How can a small helical protein grip a surface where acidic side chains lie beside hydrophobic ones and a loop exposes its backbone? This site on the gammaproteobacterial endoribonuclease YbeY poses that problem.

Target sequence: MSVELQIASDCSELPEQQSLIDWVKLGLQQQKDAEVVIRLVDEDESAALNEAYRQKKGPTNVLSFPFESPSGLPDGALSEETLGDLVICAPVVLREAEEQGKQAAAHWAHMVIHGCLHLQGYDHINDDDAQVMELLEIKLLNSIGIKNPYEG

Starting binder, 93 residues: SRLNETIQVGMAFARLLNKAVRGRDEKAADKAEQLLEAHPDLDPELAKLIKETISAVKKKDYKRGEKLRLKALEQIFKVIVEAAKEAIKEAAQ

Computed backbone of the complex, before any changes:
């Protein structure tokens, strides 16, 4: 497993790189050959990507880009377990943590795990799928001492 | 979509260059070269950085390769953001 961190945010309060790696390992459920880029951005980049990719205005906390083999990629060039990448808007995560009365680190962990579950094909489009994804998030966060993020 | 293809091409390069430089893997460099040949309309600055990174790997100059790889990664996201902005502009027409 490898995680590449790109810091493209001016926020002064960012997680330690090792914390992000540990959260990705947890969120990807210890997949050994996973290769993930985490890009930390500010609101302008997040908003551009969110609007173009998700057709929603404004920045968002995390965008997940599931891997799809592009045209021209040679056979066997990348692992079959390549899942995709995350773009995380640091100021949104920090603002949400404050608004929701959460520890910043706990909210960061939740966002990383949430994004990782999306890379694995989980979603929350309907109530049944949302319950499955949320229960797994709760389980994974609890395993590292973080309380259920959906209580409150 | 055109934006999704741009994202996936860029991220495939990011992964191949990571394997080539940090993994010291000339086969990954060869795969990156093949992908580059398949995309002749790629952003010229990005194409240049990819070529220079591949060349550094083949010369076993991994310090220079890492610097070039990081610059290529920055340019990949610059290209992705520009494509996103253009997609938004086209949708508004």
């Amino acid at each position: 497993m490898s995680v590449e961190l790109q810091i493209a945010s001016d926020c002064s309060e960012l997680p330690e790189q090792q914390s992000l790696i540990d959260w990705v390992k947890l969120g990807l459920q210890q997949q050994k050959d996973a290769e993930v880029v985490i890009r930390l951005v500010d609101e302008d980049e997040s908003a551009a990507l969110n609007e173009a990719y998700r057709q929603k205005k404004g920045p968002t906390n995390v965008l997940s880009f599931p891997f799809e083999s592009p045209s021209g990629l040679p056979d066997g060039a990348l692992s079959e377990e390549t899942l995709g990448d995350l773009v995380i808007c640091a100021p949104v995560v920090l603002r949400e943590a404050e608004e929701q009365g959460k520890q910043a680190a706990a909210h960061w962990a939740h966002m990383v795990i949430h994004g990782c579950l999306h890379l694995q094909g989980y979603d929350h489009i309907n109530d049944d799928d949302a319950q499955v994804m949320e229960l797994l998030e709760i389980k994974l966060l609890n395993s590292i001492g973080i309380k259920n993020p959906y209580e409150g | 979509s055109r934006l999704n293809e741009t994202i996936q091409v860029g991220m495939a390069f990011a992964r191949l260059l990571n394997k080539a430089v940090r993994g010291r893997d000339e086969k990954a460099a060869d795969k990156a070269e093949q992908l580059l040949e398949a995309h002749p309309d790629l952003d010229p600055e990005l194409a240049k950085l990819i070529k220079e990174t591949i060349s550094a790997v083949k010369k076993k100059d991994y310090k220079r390769g890492e610097k070039l790889r990081l610059k290529a990664l920055e340019q990949i996201f610059k290209v992705i953001v520009e494509a996103a902005k253009e997609a938004i502009k086209e949708a508004a027409q």

Every structure and binding outcome here comes from computation rather than experiment. Each candidate makes changes to the baseline, the best binder so far.

## Candidate 1

Problem: If L73H and F77L go into the binder's helix 4, is the complex more or less stable?

Solution: Much less stable, by prediction. Binder position 73 loses target E4, and position 77 keeps target R39 but loses Q6. Removing the aromatic ring at 77 may leave these strands poorly covered, though neither change is tested alone. The starting design remains the baseline.

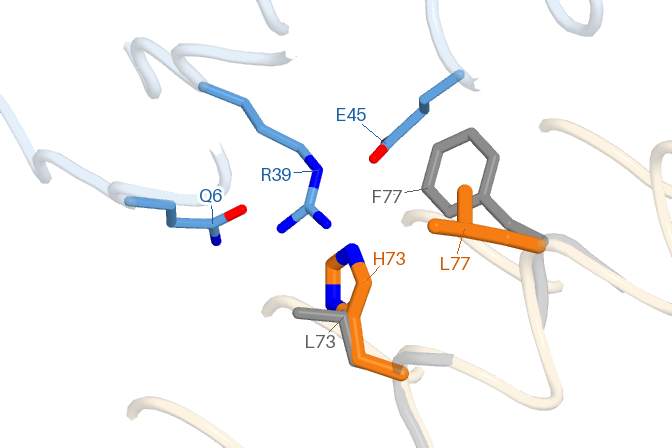
F77L and L73H near target Q6, R39 and E45, with the old binder laid onto the new pose, old side chains gray, new ones orange and target residues blue. In every panel, a dashed line is a polar contact in that particular model; only those that persist from model to model count as bonds in the text.

## Candidate 2

Problem: Are M11R, R15Y, H39L and I88L worth keeping for binding?

Solution: No, predicted binding declines sharply. Binder Y15 lacks the arginine's salt bridge to target D85 and hydrogen bonds to the E35 and G84 backbone. Binder L39 loses target S71, and L88 loses target A48. The new R11 pairs with target D85, apparently without making up the losses. The baseline stays.

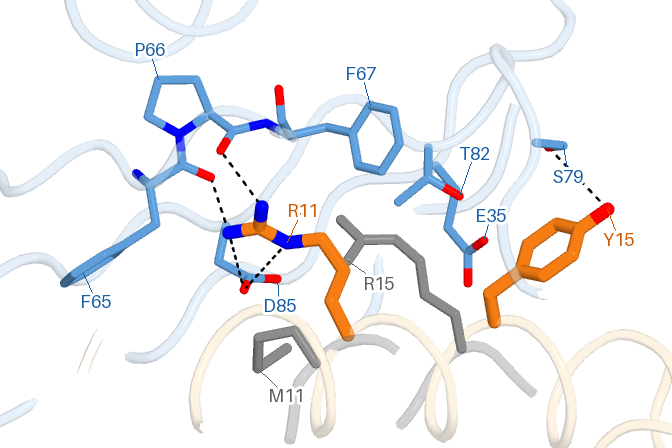
R15Y and M11R near target E35, F65, F67 and D85.

## Candidate 3

Problem: Are M11Q and A84L harmful or helpful to the complex?

Solution: Harmful, in the model. Binder Q11 gains a hydrogen bond to the target's F65 backbone but leaves V37. Binder position 84 moves from target L49 to A52 and Y53, which binder L3 loses, suggesting that the larger leucine crowds it out. Neither change is kept.

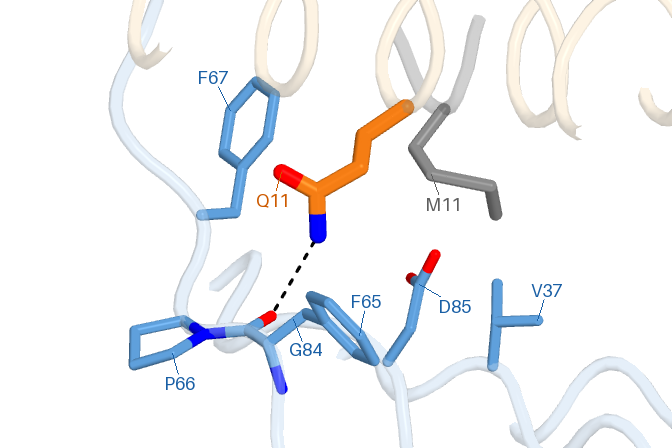
M11Q near target V37, F65, F67 and D85.

## Candidate 4

Problem: Relative to the baseline, does a variant with L16F and K19L bind more tightly or more loosely?

Solution: Far more loosely, by prediction. In the baseline, binder L16 rests against target A77 and L78, and binder K19 pairs with target E35. The variant cannot be placed reliably, so there are no new contacts to explain the decline. It is dropped.

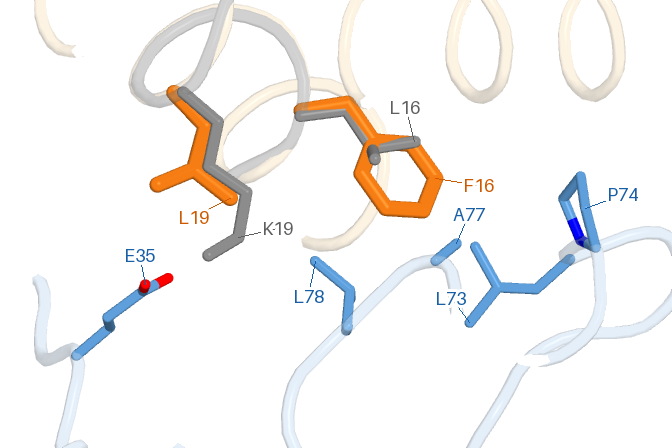
K19L and L16F, laid onto the earlier design's pose, near target E35, A77 and L78.

## Candidate 5

Problem: Do L16V and L73N make a stronger binder?

Solution: No, it is expected to bind about as well. Binder V16 keeps target L78 but loses A77, while binder N73 keeps target Q6 but loses E4. Those lost contacts seem dispensable. The baseline stays.

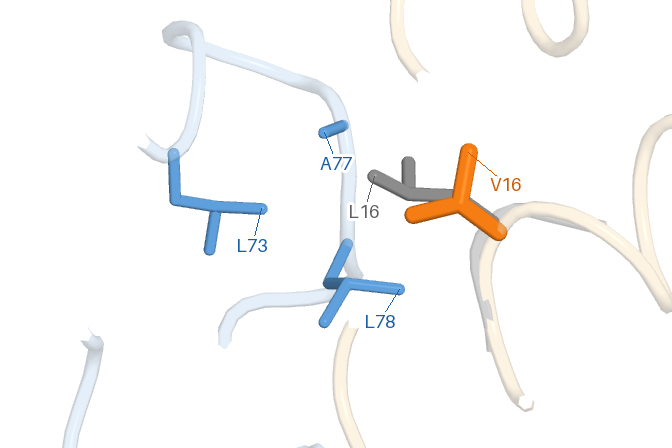
L16V near target L73, A77 and L78.

## Candidate 6

Problem: With R15Y and I80F, is the complex more or less stable?

Solution: The modelled complex is much less stable. Binder position 80 only grazes the target before and after. Binder Y15 still meets target L78 and T82, but the D85 salt bridge and backbone hydrogen bonds disappear. Together with candidate 2, this suggests that a neutral ring cannot replace arginine here. Both changes are dropped.

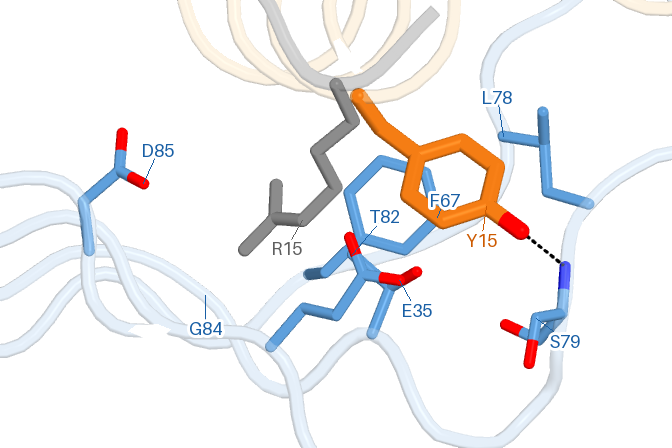
R15Y near target E35, L78, T82 and D85.

## Candidate 7

Problem: Are N4M and N18L worth adopting?

Solution: Not especially; predicted binding barely changes. Binder position 4 trades a hydrogen bond to target E68 for contact with Y53, perhaps an even exchange. Binder position 18 still only brushes target S2 and E4. The baseline stays.

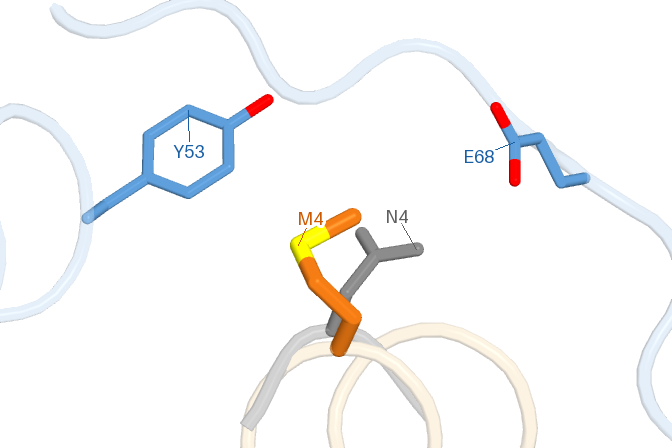
N4M near target Y53 and E68.

## Candidate 8

Problem: Do L70F and F77M harm or help the complex?

Solution: They are predicted to harm it. Binder position 70 loses its faint contact with target E4, and binder M77 keeps target R39 but loses Q6. As in candidate 1, the missing ring at 77 is a plausible cause. Neither change is kept.

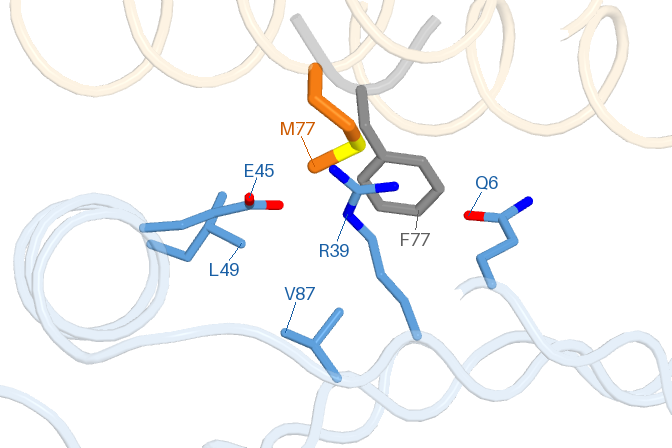
F77M near target Q6, R39 and V87.

## Candidate 9

Problem: Is the variant with Q8V and H39Y a tighter or looser binder than the baseline?

Solution: Much looser, as computed. Binder Q8 hydrogen-bonds to the target backbone at P66 and E68, which valine's side chain cannot do. Binder position 39 still bonds to target S71, though no longer to its backbone. Weaker anchoring of this loop probably matters. The baseline stays.

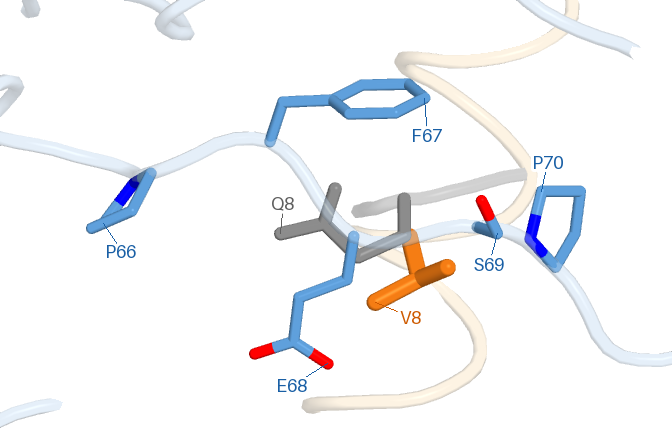
Q8V near target P66, E68 and P70.

## Candidate 10

Problem: Is the binder stronger with A84G and A87S?

Solution: No, predicted affinity is about the same. Binder position 84 loses target L49, and position 87 loses a light touch on target A52. New contacts between binder I80 and target Y53 may compensate. The starting design is still the baseline.

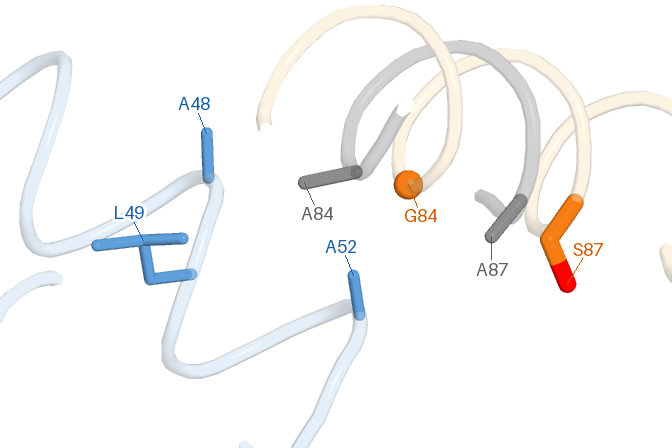
A84G and A87S near target A48, L49 and A52.

## Candidate 11

Problem: If F77W and I80M go in, is the complex more or less stable?

Solution: More stable, by prediction. Binder W77 keeps target R39, reaches V87 and hydrogen-bonds to Q6, as an indole can and a phenyl ring cannot. Binder M80 makes no lasting contact, while binder M11 gains target F65 and F67. The credit cannot be divided, and both changes enter the baseline.

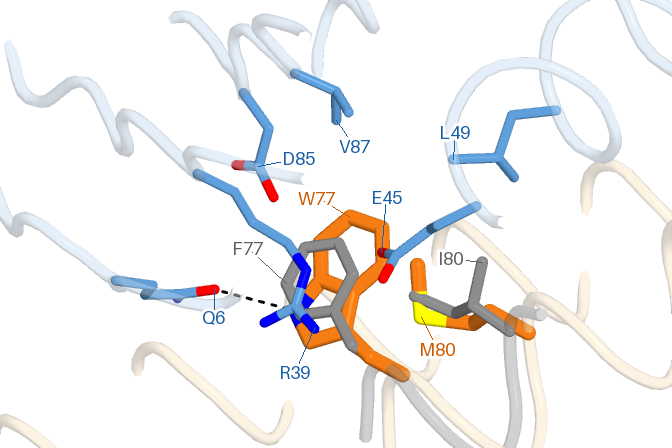
F77W and I80M near target Q6, R39, L49 and V87.

## Candidate 12

Problem: Are N18R, K31F, W77F and V81T worth keeping?

Solution: Yes, predicted binding improves. Binder R18 forms a salt bridge with target E4, and binder T81 adds a hydrogen bond to target E45, giving both acids polar partners. Binder F31 covers target P74 and A77, as lysine does. The restored F77 lies against target Q6, V37 and R39, and binder M80 now meets target L49. No single cause is isolated, and all four changes enter the baseline.

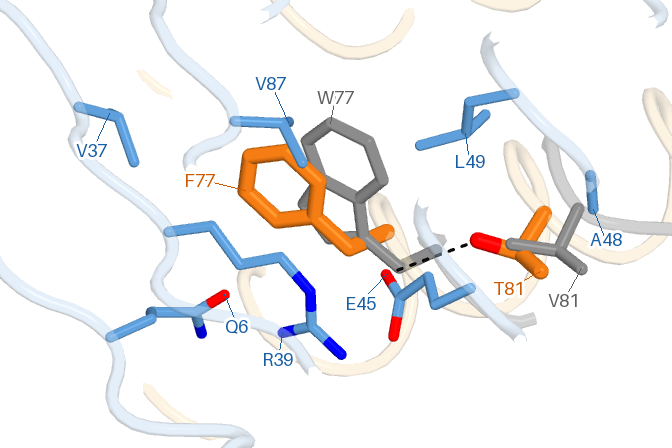
W77F and V81T near target Q6, V37, R39 and E45.

## Candidate 13

Problem: Are L3I and L35T harmful or helpful?

Solution: Neither; the computed effect is roughly neutral. Binder I3 only skims target A52, and binder T35 only skims target G72, L73 and P74. The leucines' closer contacts appear to add little. The baseline stays.

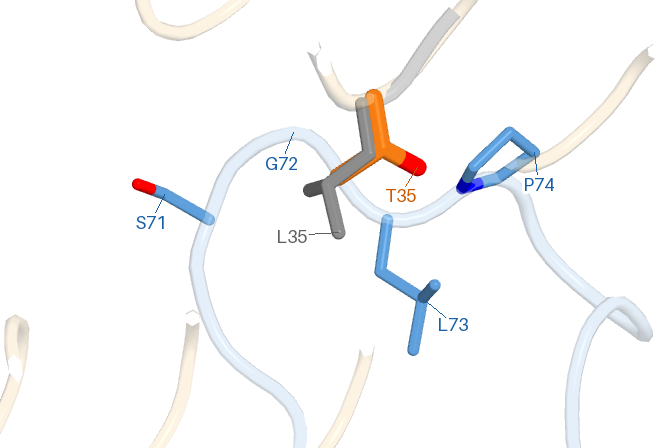
L35T near target G72, L73 and P74.

## Candidate 14

Problem: Do I7M and I76K make binding tighter or looser than the baseline's?

Solution: Tighter, in the model. Binder M7 keeps isoleucine's partners, target Y53 and F65. Binder position 76, otherwise out of contact, now forms a salt bridge with target D85, and binder L3 and M80 gain target Y53. The added charge pair is a plausible cause, though not tested alone. Both changes enter the baseline.

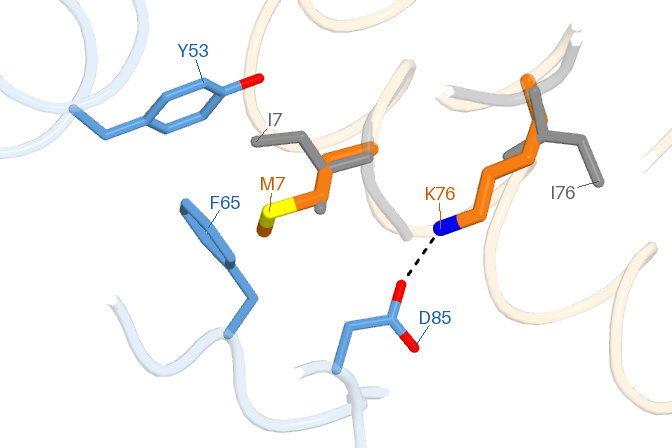
I7M and I76K near target Y53, F65 and D85.

## Candidate 15

Problem: Do M7L and F31K give a stronger binder?

Solution: No, it is predicted to bind about as well. Binder L7 still meets target Y53 and F65, and binder K31 still meets target P74 and A77. Different hydrocarbon segments apparently serve equally well here. The baseline stays.

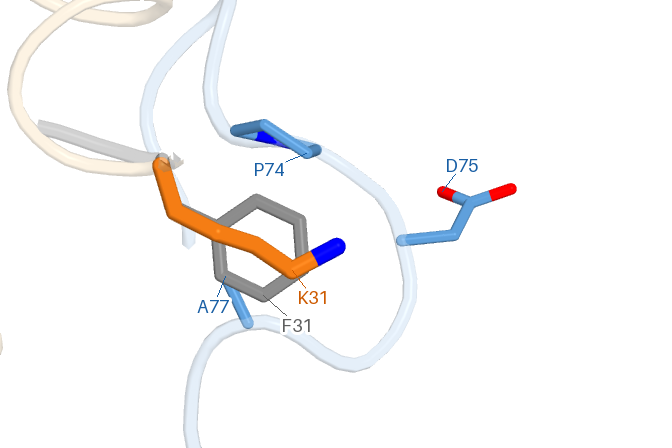
F31K near target P74, D75 and A77.

## Candidate 16

Problem: With F31I and A38Q, is the complex more or less stable?

Solution: About equally stable, as modelled. Binder I31 retains target P74 and A77, and binder Q38 retains target G72, suggesting that this face of helix 2 accepts varied side chains. Neither change is kept.

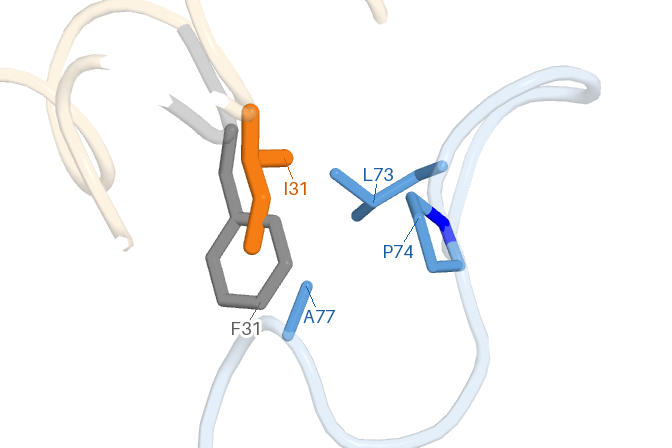
F31I near target L73, P74 and A77.

## Candidate 17

Problem: Are Q34E, Q75R, K76R and M80D worth adopting?

Solution: No, predicted binding declines. Binder E34 keeps target P74, binder R76 keeps the bridge to target D85, and binder position 75 stays out of contact. Binder M80, however, covers target L49, Y53 and F65, whereas aspartate only grazes L49. A short, charged side chain probably suits this hydrophobic patch poorly. The baseline stays.

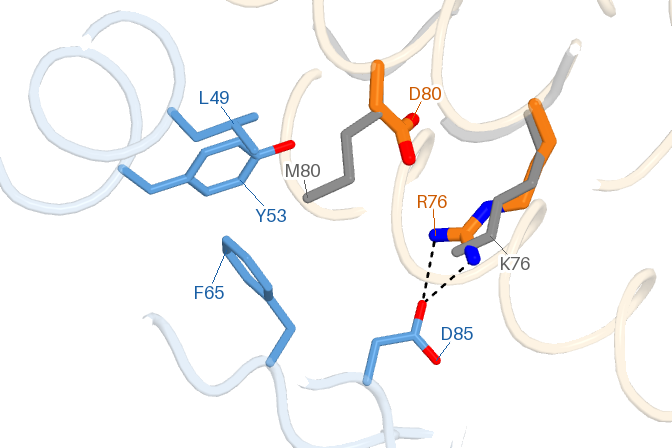
M80D and K76R near target L49, Y53, F65 and D85.

## Candidate 18

Problem: Do R18L and T81V harm or help the complex?

Solution: Neither, by prediction. The salt bridge to target E4 and the hydrogen bond to target E45 disappear, while binder V81 gains target L49 and binder F77 regains target Q6. Either those polar bonds add little or the new contacts offset their loss. The baseline stays.

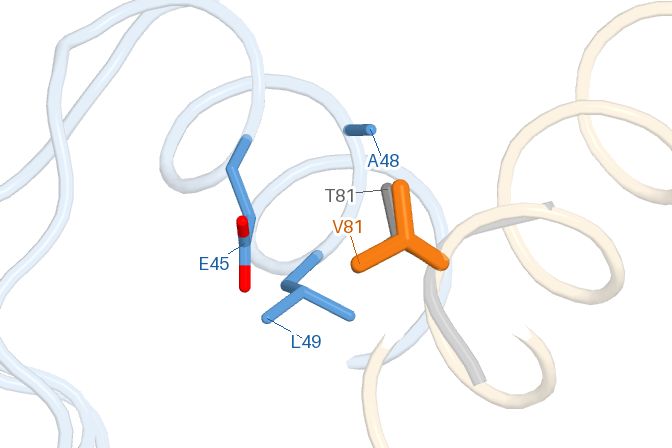
T81V near target E45, A48 and L49.

## What the target wants

The best design is candidate 14, predicted to bind far better than the start. It carries I7M, N18R, K31F, I76K, I80M and V81T.

Final sequence: SRLNETMQVGMAFARLLRKAVRGRDEKAADFAEQLLEAHPDLDPELAKLIKETISAVKKKDYKRGEKLRLKALEQKFKVMTEAAKEAIKEAAQ

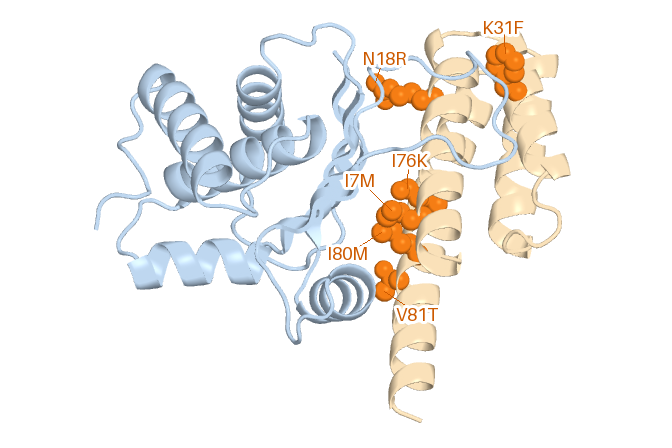
The final complex, with the target pale blue, the binder pale orange and side chains that differ from the start as orange spheres.

The predictions favor polar anchors on the binder's helix 1: glutamine at 8 for the target's P66 and E68 backbone, and arginine at 15 for target G84 and D85. On helix 4, they favor lysine at 76 as another partner for target D85, and an aromatic ring at 77 against target R39. Hydrophobic side chains at binder positions 7, 11 and 80 together cover target L49, Y53, F65 and F67.

Binder positions 18, 31, 38 and 81 appear tolerant of the alternatives tried. The predictions disfavor candidates with valine at 8, tyrosine at 15, leucine or methionine at 77, aspartate at 80, or L16F together with K19L. Because every candidate combines changes, these preferences for single positions remain inferences.